# Reshaping a nanobody against a bacterial RNA-binding protein

The target was an RNA-binding protein from an unclassified member of the Elusimicrobiota, possibly just one domain of it. Its binding site combined a largely hydrophobic helical surface with a neighbouring stretch of strand.

Target sequence: MAITPGSDVIEFLKKKLGLDEKIMVLPAVWEKVLGPLAAGAEITGIKSGQLLVDVVSSAHFQEITLRRREIINKINQHFGRERVVRDIKIRIKQTEA

The binder was a 125-residue nanobody with this starting sequence: QVQLVESGGGLVQAGGSLRLSCAASGRTGFIVILGWFRQAPGKEREFVAAIIRLISNTYYADSVKGRFTISRDNAKNTVYLQMNSLKPEDTAVYYCAAIAADLKDLTSPESYNYWGQGTQVTVSS

The predicted pose of the binder on its target:
């Protein structure tokens, strides 16, 4: 069931929205850089180079804070000379339970 | 491995309003685009609205511009469709859809498409 072919929808939206390819791959880069830590740390947005992250625990908060500069550098290395991320803002996510 | 569940559909009089919700679960961190599509009886599914999850840029079909607004809750993996000034021709099953990135298959769009089960919107005159 397709309203438009899947690749056509993606390409249409990329062109209409001006979707930056960096935004397309940022979630995958995040998981690659953080490895297992990413299971408890989800990016929720990026604005003016500030990466917004929700974490499931204070332990995740503390580990990412300690590695903040390393993480930013590794993400930006994926994008070559462009500095996509300048800072990481972390929030501990309150669960519904 | 993303699940999408729509809610908020129902019966409303022409000129009225409804707000649809789409709750995403599973590997939601890979979602790049969330959107709404609709399908009226006897017609093909058509695009309604989309939002880019990380930067909140939006796009609308011409038929709903000015009447419908897509938004997301930054604290939740939830996308909304606010539908105002509803017309009988808006009657349809509304579907939430997501396009997700996979590092291994970034060029394969078929592995990116996820759909909800749909919610019925009926606009009476």
């Amino acid at each position: 069931m397709a309203i438009t072919p899947g690749s056509d929808v993606i390409e249409f939206l990329k062109k209409k929205l001006g979707l930056d390819e960096k935004i397309m791959v940022l979630p995958a880069v995040w998981e690659k850089v953080l490895g297992p830590l990413a299971a408890g740390a989800e990016i929720t947005g990026i604005k003016s180079g500030q990466l917004l992250v929700d974490v499931v625990s204070s332990a995740h908060f503390q580990e990412i804070t300690l590695r903040r500069r390393e993480i930013i550098n590794k993400i930006n290395q994926h994008f070559g000379r462009e500095r996509v991320v300048r800072d990481i803002k972390i929030r501990i996510k309150q669960t519904e339970a | 491995q993303v699940q999408l569940v729509e809610s908020g559909g129902g019966l409303v009089q022409a000129g009225g309003s409804l707000r649809l919700s789409c709750a995403a679960s599973g590997r939601t961190g890979f979602i790049v685009i969330l959107g709404w599509f609709r399908q009226a009886p006897g017609k093909e599914r058509e695009f309604v609205a989309a939002i880019i999850r990380l930067i909140s840029n939006t796009y609308y079909a011409d038929s709903v511009k000015g009447r419908f607004t897509i938004s997301r809750d930054n604290a939740k993996n939830t996308v909304y469709l606010q539908m105002n000034s509803l017309k009988p021709e808006d009657t349809a099953v509304y579907y939430c859809a997501a396009i997700a990135a996979d590092l291994k298959d970034l060029t394969s769009p078929e592995s990116y498409n996820y759909w909800g089960q749909g919610t019925q919107v009926t606009v009476s005159s």

Residues are numbered sequentially along each chain, without an antibody numbering scheme. At the start, the binder's CDR1 loop lay near target Met24 and Glu31, CDR2 reached from target Lys16 to the strand at Glu42 through Ile46, and CDR3 met target Ile10 and Ala28.

All structures, and every verdict on whether a replacement strengthened or weakened binding, came from computation rather than measurement. Replacements always refer to the binder, and each trial was built on and compared with the current lead, initially the starting design.

## Trial 1: Gly29Leu and Leu54Ile

Gly29Leu in CDR1 with Leu54Ile in CDR2 came out far behind in the prediction. Gly29 had grazed target Pro27 and Glu42, while Leu54 had nestled among target Leu26, Pro27 and Ile43 through Gly45, hydrogen bonding backbone to backbone with Ile46. The variant could not be placed reliably. Isoleucine branches closer to the backbone and may have fitted poorly, though the added bulk at 29 could also have mattered.

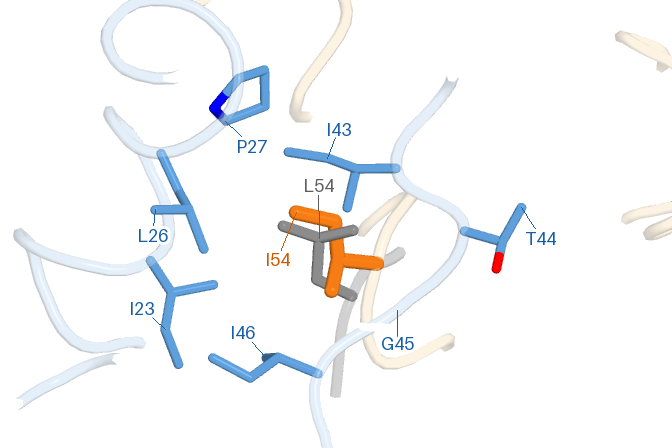
Leu54Ile near target Leu26, Pro27 and Ile43 through Ile46, with the old side chain gray, the new one orange and target residues blue. In every panel, a dashed line is a polar contact in that particular model; the description keeps to bonds found in a majority of the models.

## Trial 2: Arg27Gly, Ile52Ala and Tyr59Trp

Arg27Gly in CDR1, together with Ile52Ala and Tyr59Trp in CDR2, was expected to hurt badly. Arg27 had formed a salt bridge with target Glu31, Ile52 had rested against target Leu17 and Leu19, and Tyr59 against target Lys16 and Leu17. No trustworthy arrangement emerged, perhaps because a charge pair and hydrophobic surface were removed at once.

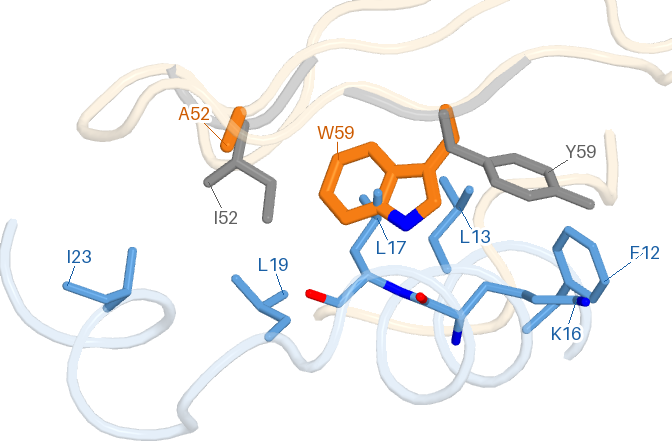
Tyr59Trp and Ile52Ala, laid onto the earlier design's pose, near target Lys16, Leu17 and Leu19.

## Trial 3: Arg27Glu and Val32Leu

The CDR1 pair Arg27Glu and Val32Leu was predicted to destabilize the complex severely. The first put a negative charge where arginine had paired with target Glu31, and the second enlarged a side chain already touching target Met24. Repulsion and crowding were both plausible, but the modelled placement was too uncertain to tell.

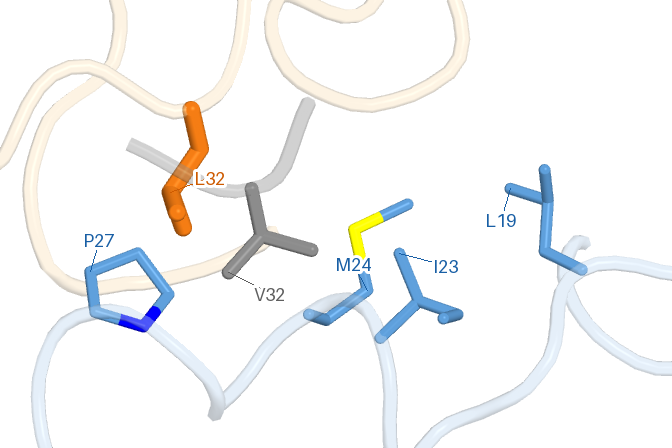
Val32Leu beside target Ile23, Met24 and Pro27.

## Trial 4: Phe30Leu, Asp102Gly and Leu106Pro

Phe30Leu in CDR1, with Asp102Gly and Leu106Pro in CDR3, came out ahead in the prediction and became the current lead. The binder shifted position. Where Phe30 had leaned on target Glu31, Leu30 also reached Pro27 and Ala28.

Neither old CDR3 residue had held a consistent contact. Now Gly102 made a backbone hydrogen bond with target Met24, and Pro106 sat against target Leu13 and Leu17. Glycine may have let the loop approach closely while proline offered a rigid nonpolar surface, but no replacement could be credited alone.

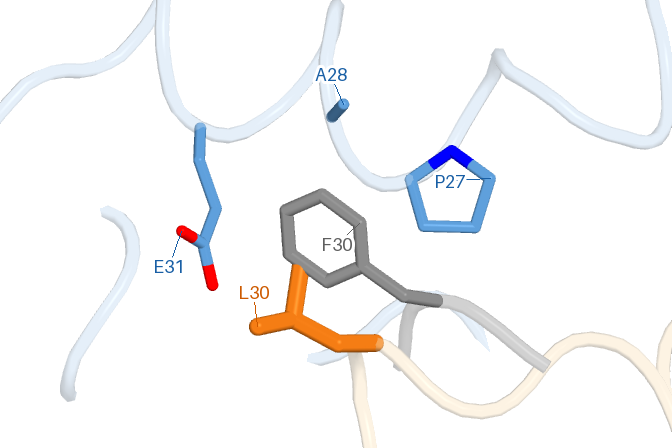
Phe30Leu beside target Pro27, Ala28 and Glu31.

## Trial 5: Gly29Asn and Gly102Met

Combining Gly29Asn with Gly102Met was expected to hurt considerably. Asn29 hydrogen bonded to the target backbone at Ala38, Ala41 and Ile43, and binder Arg72 did so at Thr44. However, Met102 lost the bond to target Met24, binder Arg53 lost its salt bridge with target Glu42, and binder Val32 and Leu54 each gave up some packing. The new bonds apparently did not repay those losses.

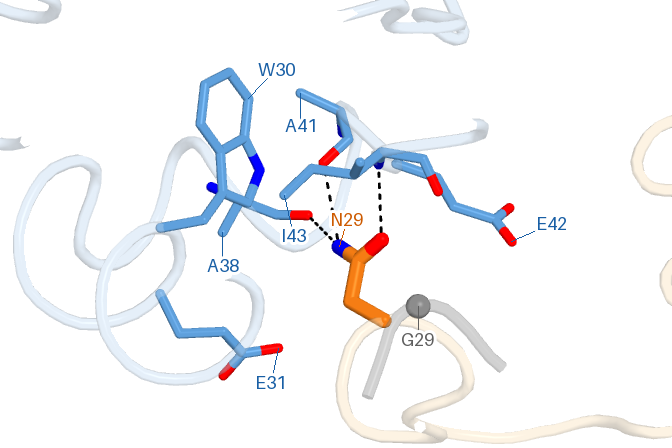
Gly29Asn among target Ala38, Ala41, Glu42 and Ile43.

## Trial 6: Leu34Tyr and Leu103Ile

Leu34Tyr in CDR1 and Leu103Ile in CDR3 were predicted to stabilize the complex, and both were carried forward. Position 34 made no lasting target contact before or after. Leu103 had touched target Ile10 and Glu21, whereas Ile103 touched Glu21 and Met24. Its different branching may have suited the helical surface, or Tyr34 may have acted indirectly.

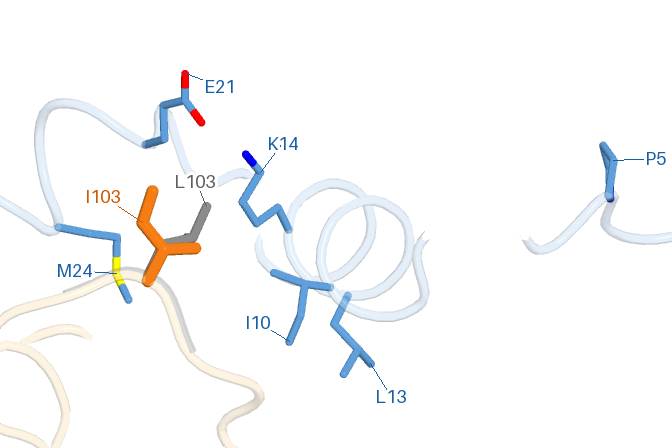
Leu103Ile near target Ile10, Glu21 and Met24.

## Trial 7: Gly29Asn, Thr58Met and Tyr59Thr

The prediction put Gly29Asn, Thr58Met and Tyr59Thr behind the current lead. Asn29 gained hydrogen bonds to target Glu31 and the backbone of Ala41 and Ile43, while Met58 merely brushed target Leu17. Thr59 still touched Leu17 but lost tyrosine's packing and hydrogen bond with target Lys16, presumably for lack of reach. Binder Leu54 also parted from target Ile23.

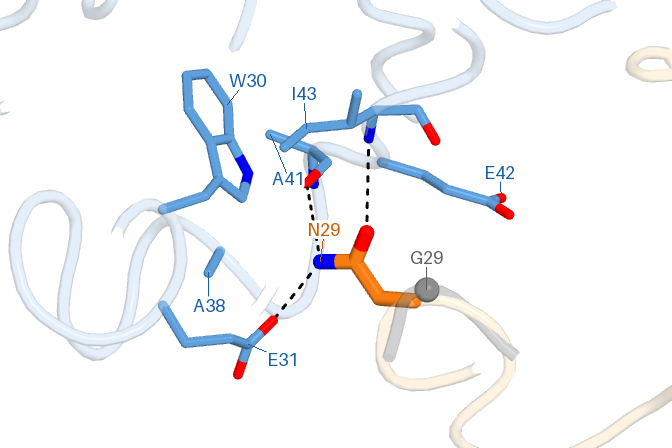
Gly29Asn near target Glu31, Ala41, Glu42 and Ile43.

## Trial 8: Ile33Val and Asn57Asp

Ile33Val in CDR1 with Asn57Asp in CDR2 was expected to help, making this the current lead. Position 33 only skimmed target Met24 either way, and Asp57 gave up asparagine's faint contact with target Leu17 and Gly18. The gains lay elsewhere: binder Tyr59 hydrogen bonded to the backbone of target Leu17, and binder Asp105 settled against target Phe12. This suggested an indirect effect on how the loops sat.

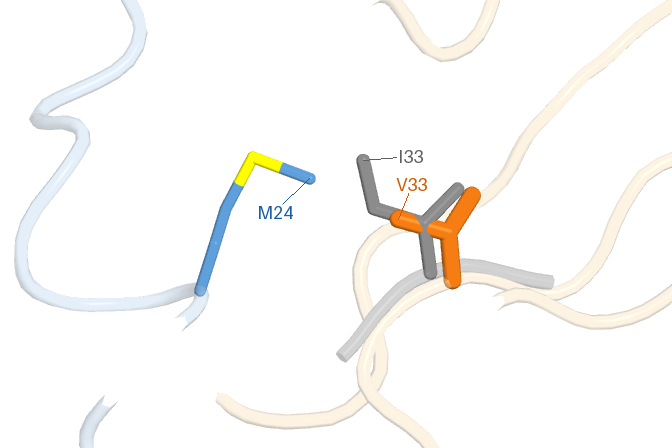
Ile33Val beside target Met24.

## Trial 9: Leu30Tyr, Arg53Gln and Asp105Leu

A large destabilization was predicted for Leu30Tyr, Arg53Gln and Asp105Leu, which yielded no dependable model of the complex. Leu30 had lain against target Pro27 and Glu31, and Asp105 against target Phe12. Arg53 had paired with target Glu42 and hydrogen bonded to the Ile43 backbone. Neutral glutamine cannot form that salt bridge, one possible cause among several.

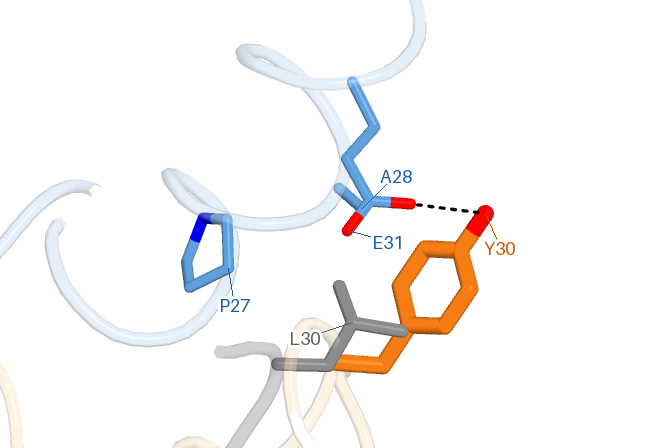
Leu30Tyr near target Pro27, Ala28 and Glu31.

## Trial 10: Gly102Asp and Asp105Ser

Gly102Asp and Asp105Ser, both in CDR3, fell far behind in the prediction. Asp102 lost the backbone bond to target Met24, and Ser105 left target Phe12. The binder moved, its framework residues Phe37 and Glu44 meeting the target's N-terminal region while its Ile55 and Ile103 lost contacts with the helices. A side chain at 102 may again have prevented a close approach.

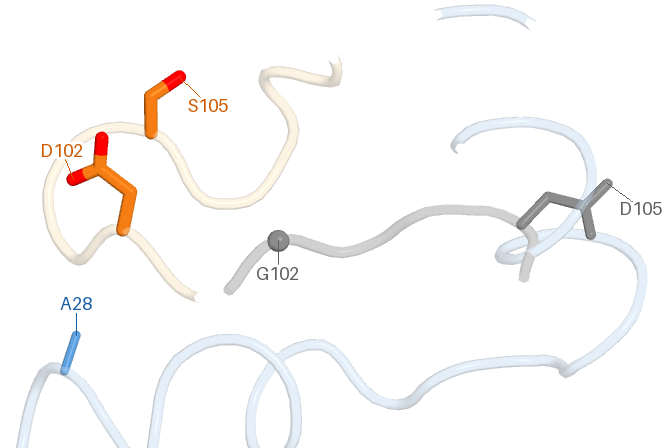
Asp105Ser and Gly102Asp, with the old binder laid onto the new pose and target Ala28 drawn.

## Trial 11: Gly102Thr, Ile103Leu and Pro109Ala

The CDR3 replacements Gly102Thr, Ile103Leu and Pro109Ala were expected to hurt greatly. Thr102 only grazed target Met24, without the hydrogen bond. Leu103 kept target Glu21 and Val25 but lost Ile10, and position 109 stayed off the target. As the binder shifted, its Ala101 reached target Pro27, but its Leu54 lost the backbone bond to target Ile46, so the disturbance extended into CDR2.

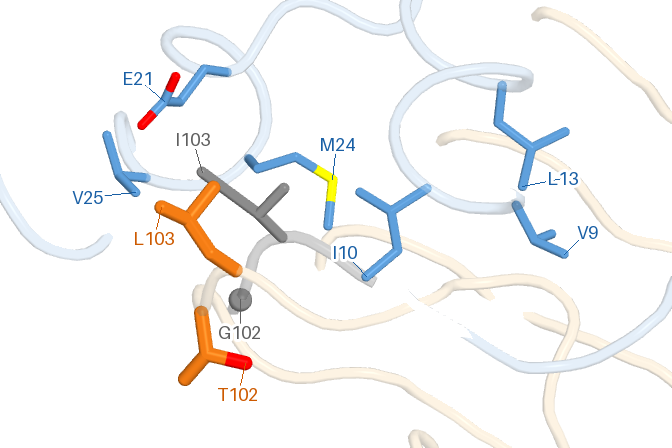
Ile103Leu and Gly102Thr near target Ile10, Glu21, Met24 and Val25.

## Trial 12: Leu54Val and Asp105Val

With Leu54Val and Asp105Val, the complex was predicted to be much less stable, and its geometry was uncertain. Leu54 had spanned the gap between the target's helix and strand. Valine, like isoleucine, branches next to the backbone and may not have filled that space as leucine did, although the change opposite target Phe12 at binder position 105 was also a candidate.

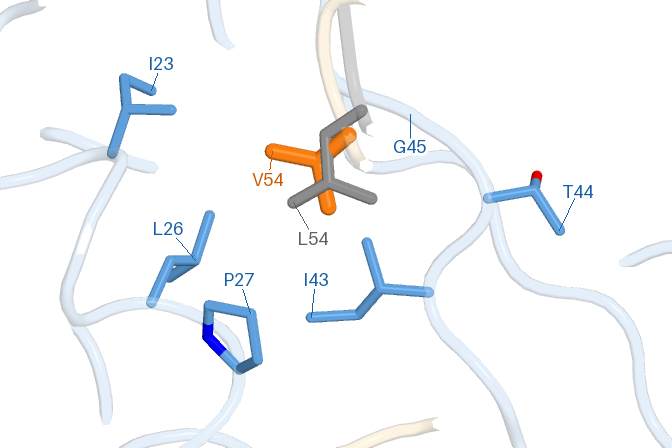
Leu54Val among target Ile23, Leu26, Pro27 and Ile43 through Gly45.

## Trial 13: Arg53Ser, Tyr59Phe and Asp105Ile

Arg53Ser, Tyr59Phe and Asp105Ile together came out far behind in the prediction. Short, uncharged Ser53 lost the links to target Glu42 and Ile43 and just brushed Thr44. Phe59 no longer held target Leu17, hinting that tyrosine's hydroxyl had helped seat the ring. Ile105 missed target Phe12, and the binder shifted, pulling its Ile52 off target Leu19.

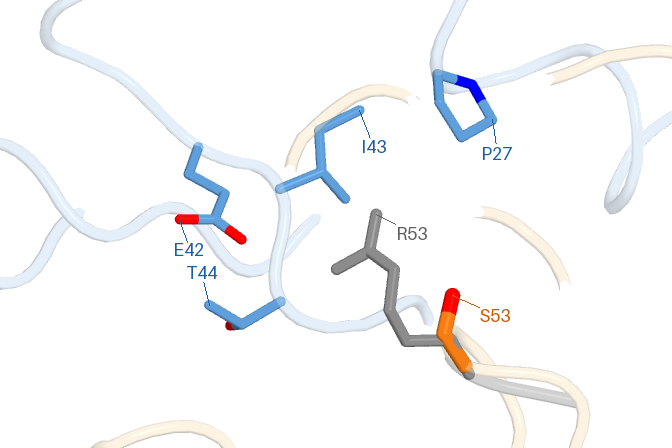
Arg53Ser near target Glu42, Ile43 and Thr44.

## Trial 14: Gly29Pro, Leu30Lys and Arg53Lys

Gly29Pro, Leu30Lys and Arg53Lys were predicted to destabilize the complex. Pro29 pressed against target Glu42, Lys30 traded leucine's packing for a salt bridge with target Glu31, and binder Ile103 gained target Pro5. Lys53 kept the salt bridge with Glu42 but not the hydrogen bond to the Ile43 backbone. Arginine's broader head group seemed better able to do both jobs.

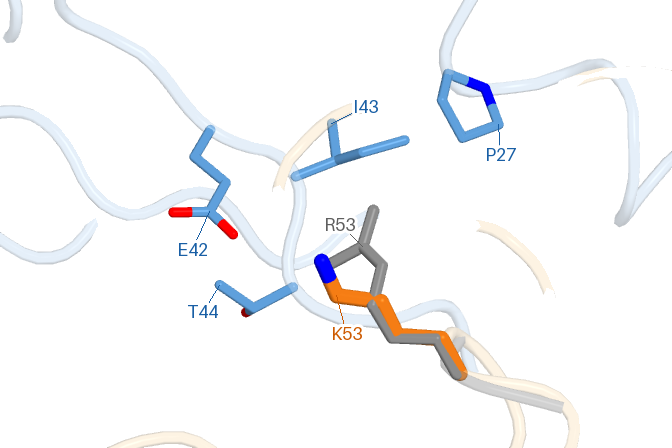
Arg53Lys beside target Glu42 and Ile43.

## Trial 15: Tyr59Ile and Asp105Tyr

Tyr59Ile plus Asp105Tyr was expected to hurt substantially. Neither new side chain stayed in contact with the target, so the hydrogen bond and packing at target Leu17 disappeared, as did the contact with Phe12. Binder Pro106 also left Leu17. An aromatic residue near a target phenylalanine evidently did not guarantee stacking.

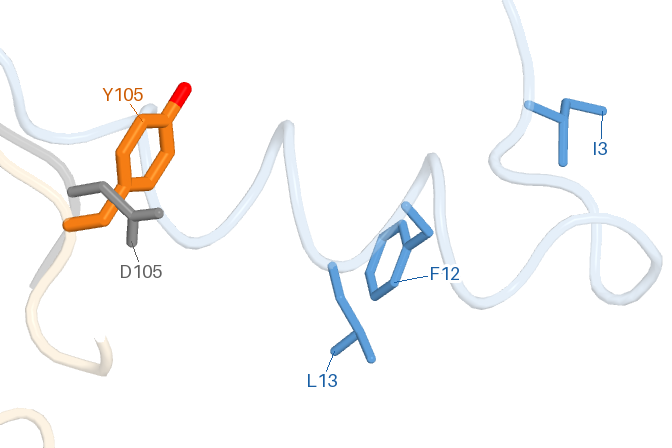
Asp105Tyr near target Ile3, Phe12 and Leu13.

## Trial 16: Ile55Val and Ile103Pro

Ile55Val in CDR2 with Ile103Pro trailed the current lead in the prediction. Val55 still met target Ile23, while Pro103 exchanged target Ile10 for Met24. The binder shifted, gaining contacts at target Lys16 and Asp20 but losing the bond between its Gly102 and target Met24, along with packing at target Phe12 and Leu19. Proline's constrained backbone may have disturbed the neighbouring glycine.

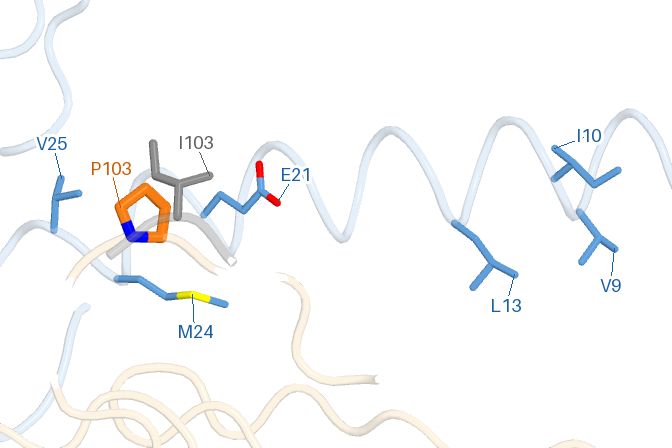
Ile103Pro near target Ile10, Glu21, Met24 and Val25.

## Trial 17: Gly29Arg and Asp105Ser

The prediction placed Gly29Arg with Asp105Ser far behind. Arg29 formed a salt bridge with target Glu31 and touched Glu42, but Ser105 lost target Phe12. The binder's altered position brought its Asp57 close to the like-charged target Asp20. Packing at target Pro27 and Leu19 also went, as did the hydrogen bond to Leu17, which probably outweighed the new charge pair.

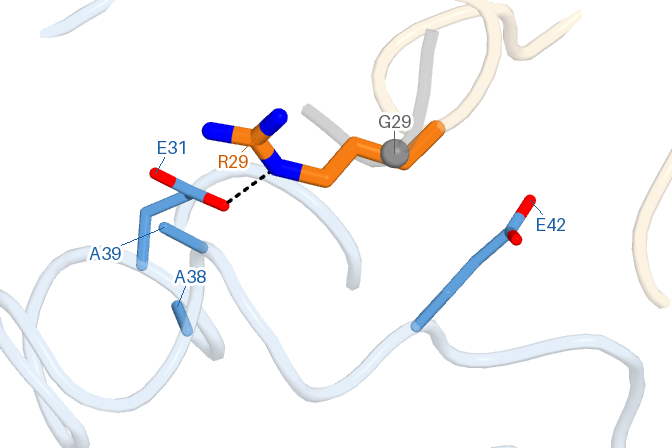
Gly29Arg near target Glu31 and Glu42.

## Trial 18: Gly29Met, Ile103Val and Asp105Asn

Gly29Met, Ile103Val and Asp105Asn were predicted to destabilize the complex strongly. Met29 rested against target Glu42, but the smaller Val103 kept only target Glu21, losing Ile10 and Val25. Even asparagine, close to aspartate in shape, did not retain target Phe12. The contacts did not reveal why aspartate suited this spot.

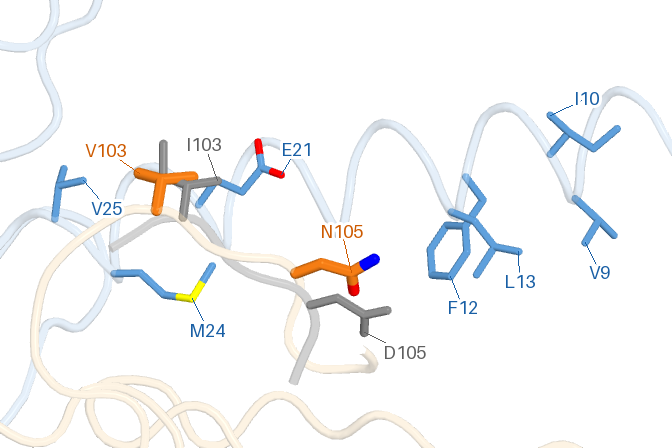
Ile103Val and Asp105Asn near target Ile10, Phe12, Glu21 and Val25.

## Trial 19: Val33Thr and Tyr59Lys

Val33Thr with Tyr59Lys was expected to hurt a great deal. Thr33 lost the light touch on target Met24, and Lys59 let go of target Leu17, perhaps because a flexible, charged chain could not stand in for a ring. The binder moved, gaining a hydrogen bond from its Thr28 to target Glu42 and some packing at Met24. It lost Gly102's backbone bond, plus contacts with target Leu19 and Pro27.

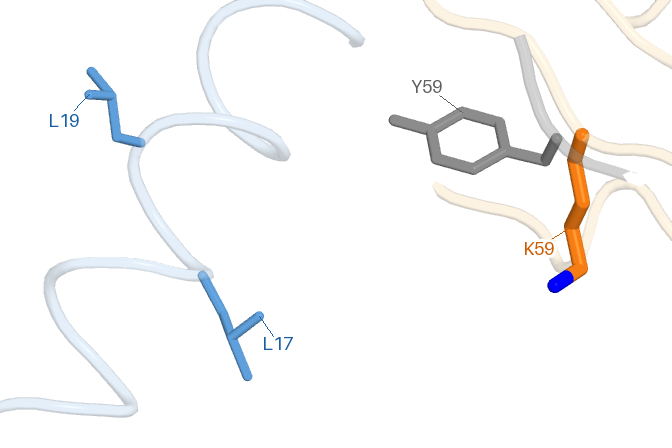
Tyr59Lys near target Leu17 and Leu19.

## The resulting design

The best design was the one from trial 8, carrying Phe30Leu, Ile33Val, Leu34Tyr, Asn57Asp, Asp102Gly, Leu103Ile and Leu106Pro. It came out far ahead of the start in the prediction, with a confidently modelled interface.

Final sequence: QVQLVESGGGLVQAGGSLRLSCAASGRTGLIVVYGWFRQAPGKEREFVAAIIRLISDTYYADSVKGRFTISRDNAKNTVYLQMNSLKPEDTAVYYCAAIAAGIKDPTSPESYNYWGQGTQVTVSS

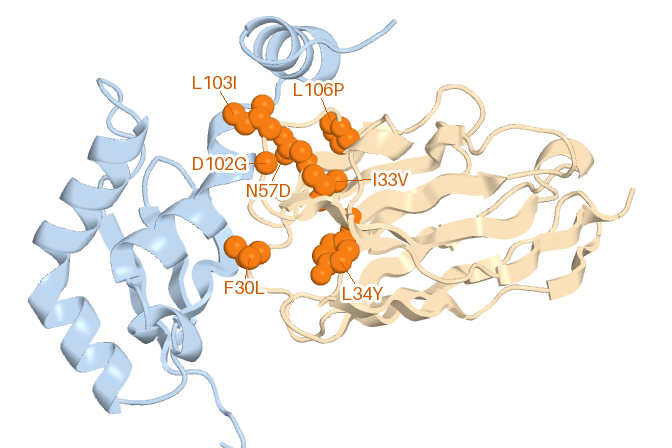
The whole final complex, with the target pale blue, the binder pale orange and side chains that differ from the start as orange spheres.

## What this target wants from a binder

Because replacements always came in groups, each preference is an inference. At the target's strand, the predictions favored binder Leu54, wedged against the helix and backbone-bonded to Ile46, and binder Arg53, engaging Glu42 and Ile43. In CDR1 they favored Arg27 opposite target Glu31, with modest hydrophobic residues, Leu30 and Val32, around target Pro27.

Along the helices, they favored binder Ile52 and Ile55 against target Leu19 and Ile23, and Tyr59 offering both a ring and a hydrogen bond to target Leu17. In CDR3 they favored Gly102 for its backbone bond to target Met24, Ile103 across target Ile10, Glu21 and Val25, Asp105 beside target Phe12, and Pro106 against target Leu13 and Leu17.

The predictions argued against a side chain at binder position 102, branching next to the backbone at 54, and giving up Arg27, Arg53, Tyr59 or Asp105. Every variant that replaced Gly29 also fell behind, even when it added hydrogen bonds or a salt bridge. Above all, they disfavored gaining a local contact at the cost of the fit across the rest of the site.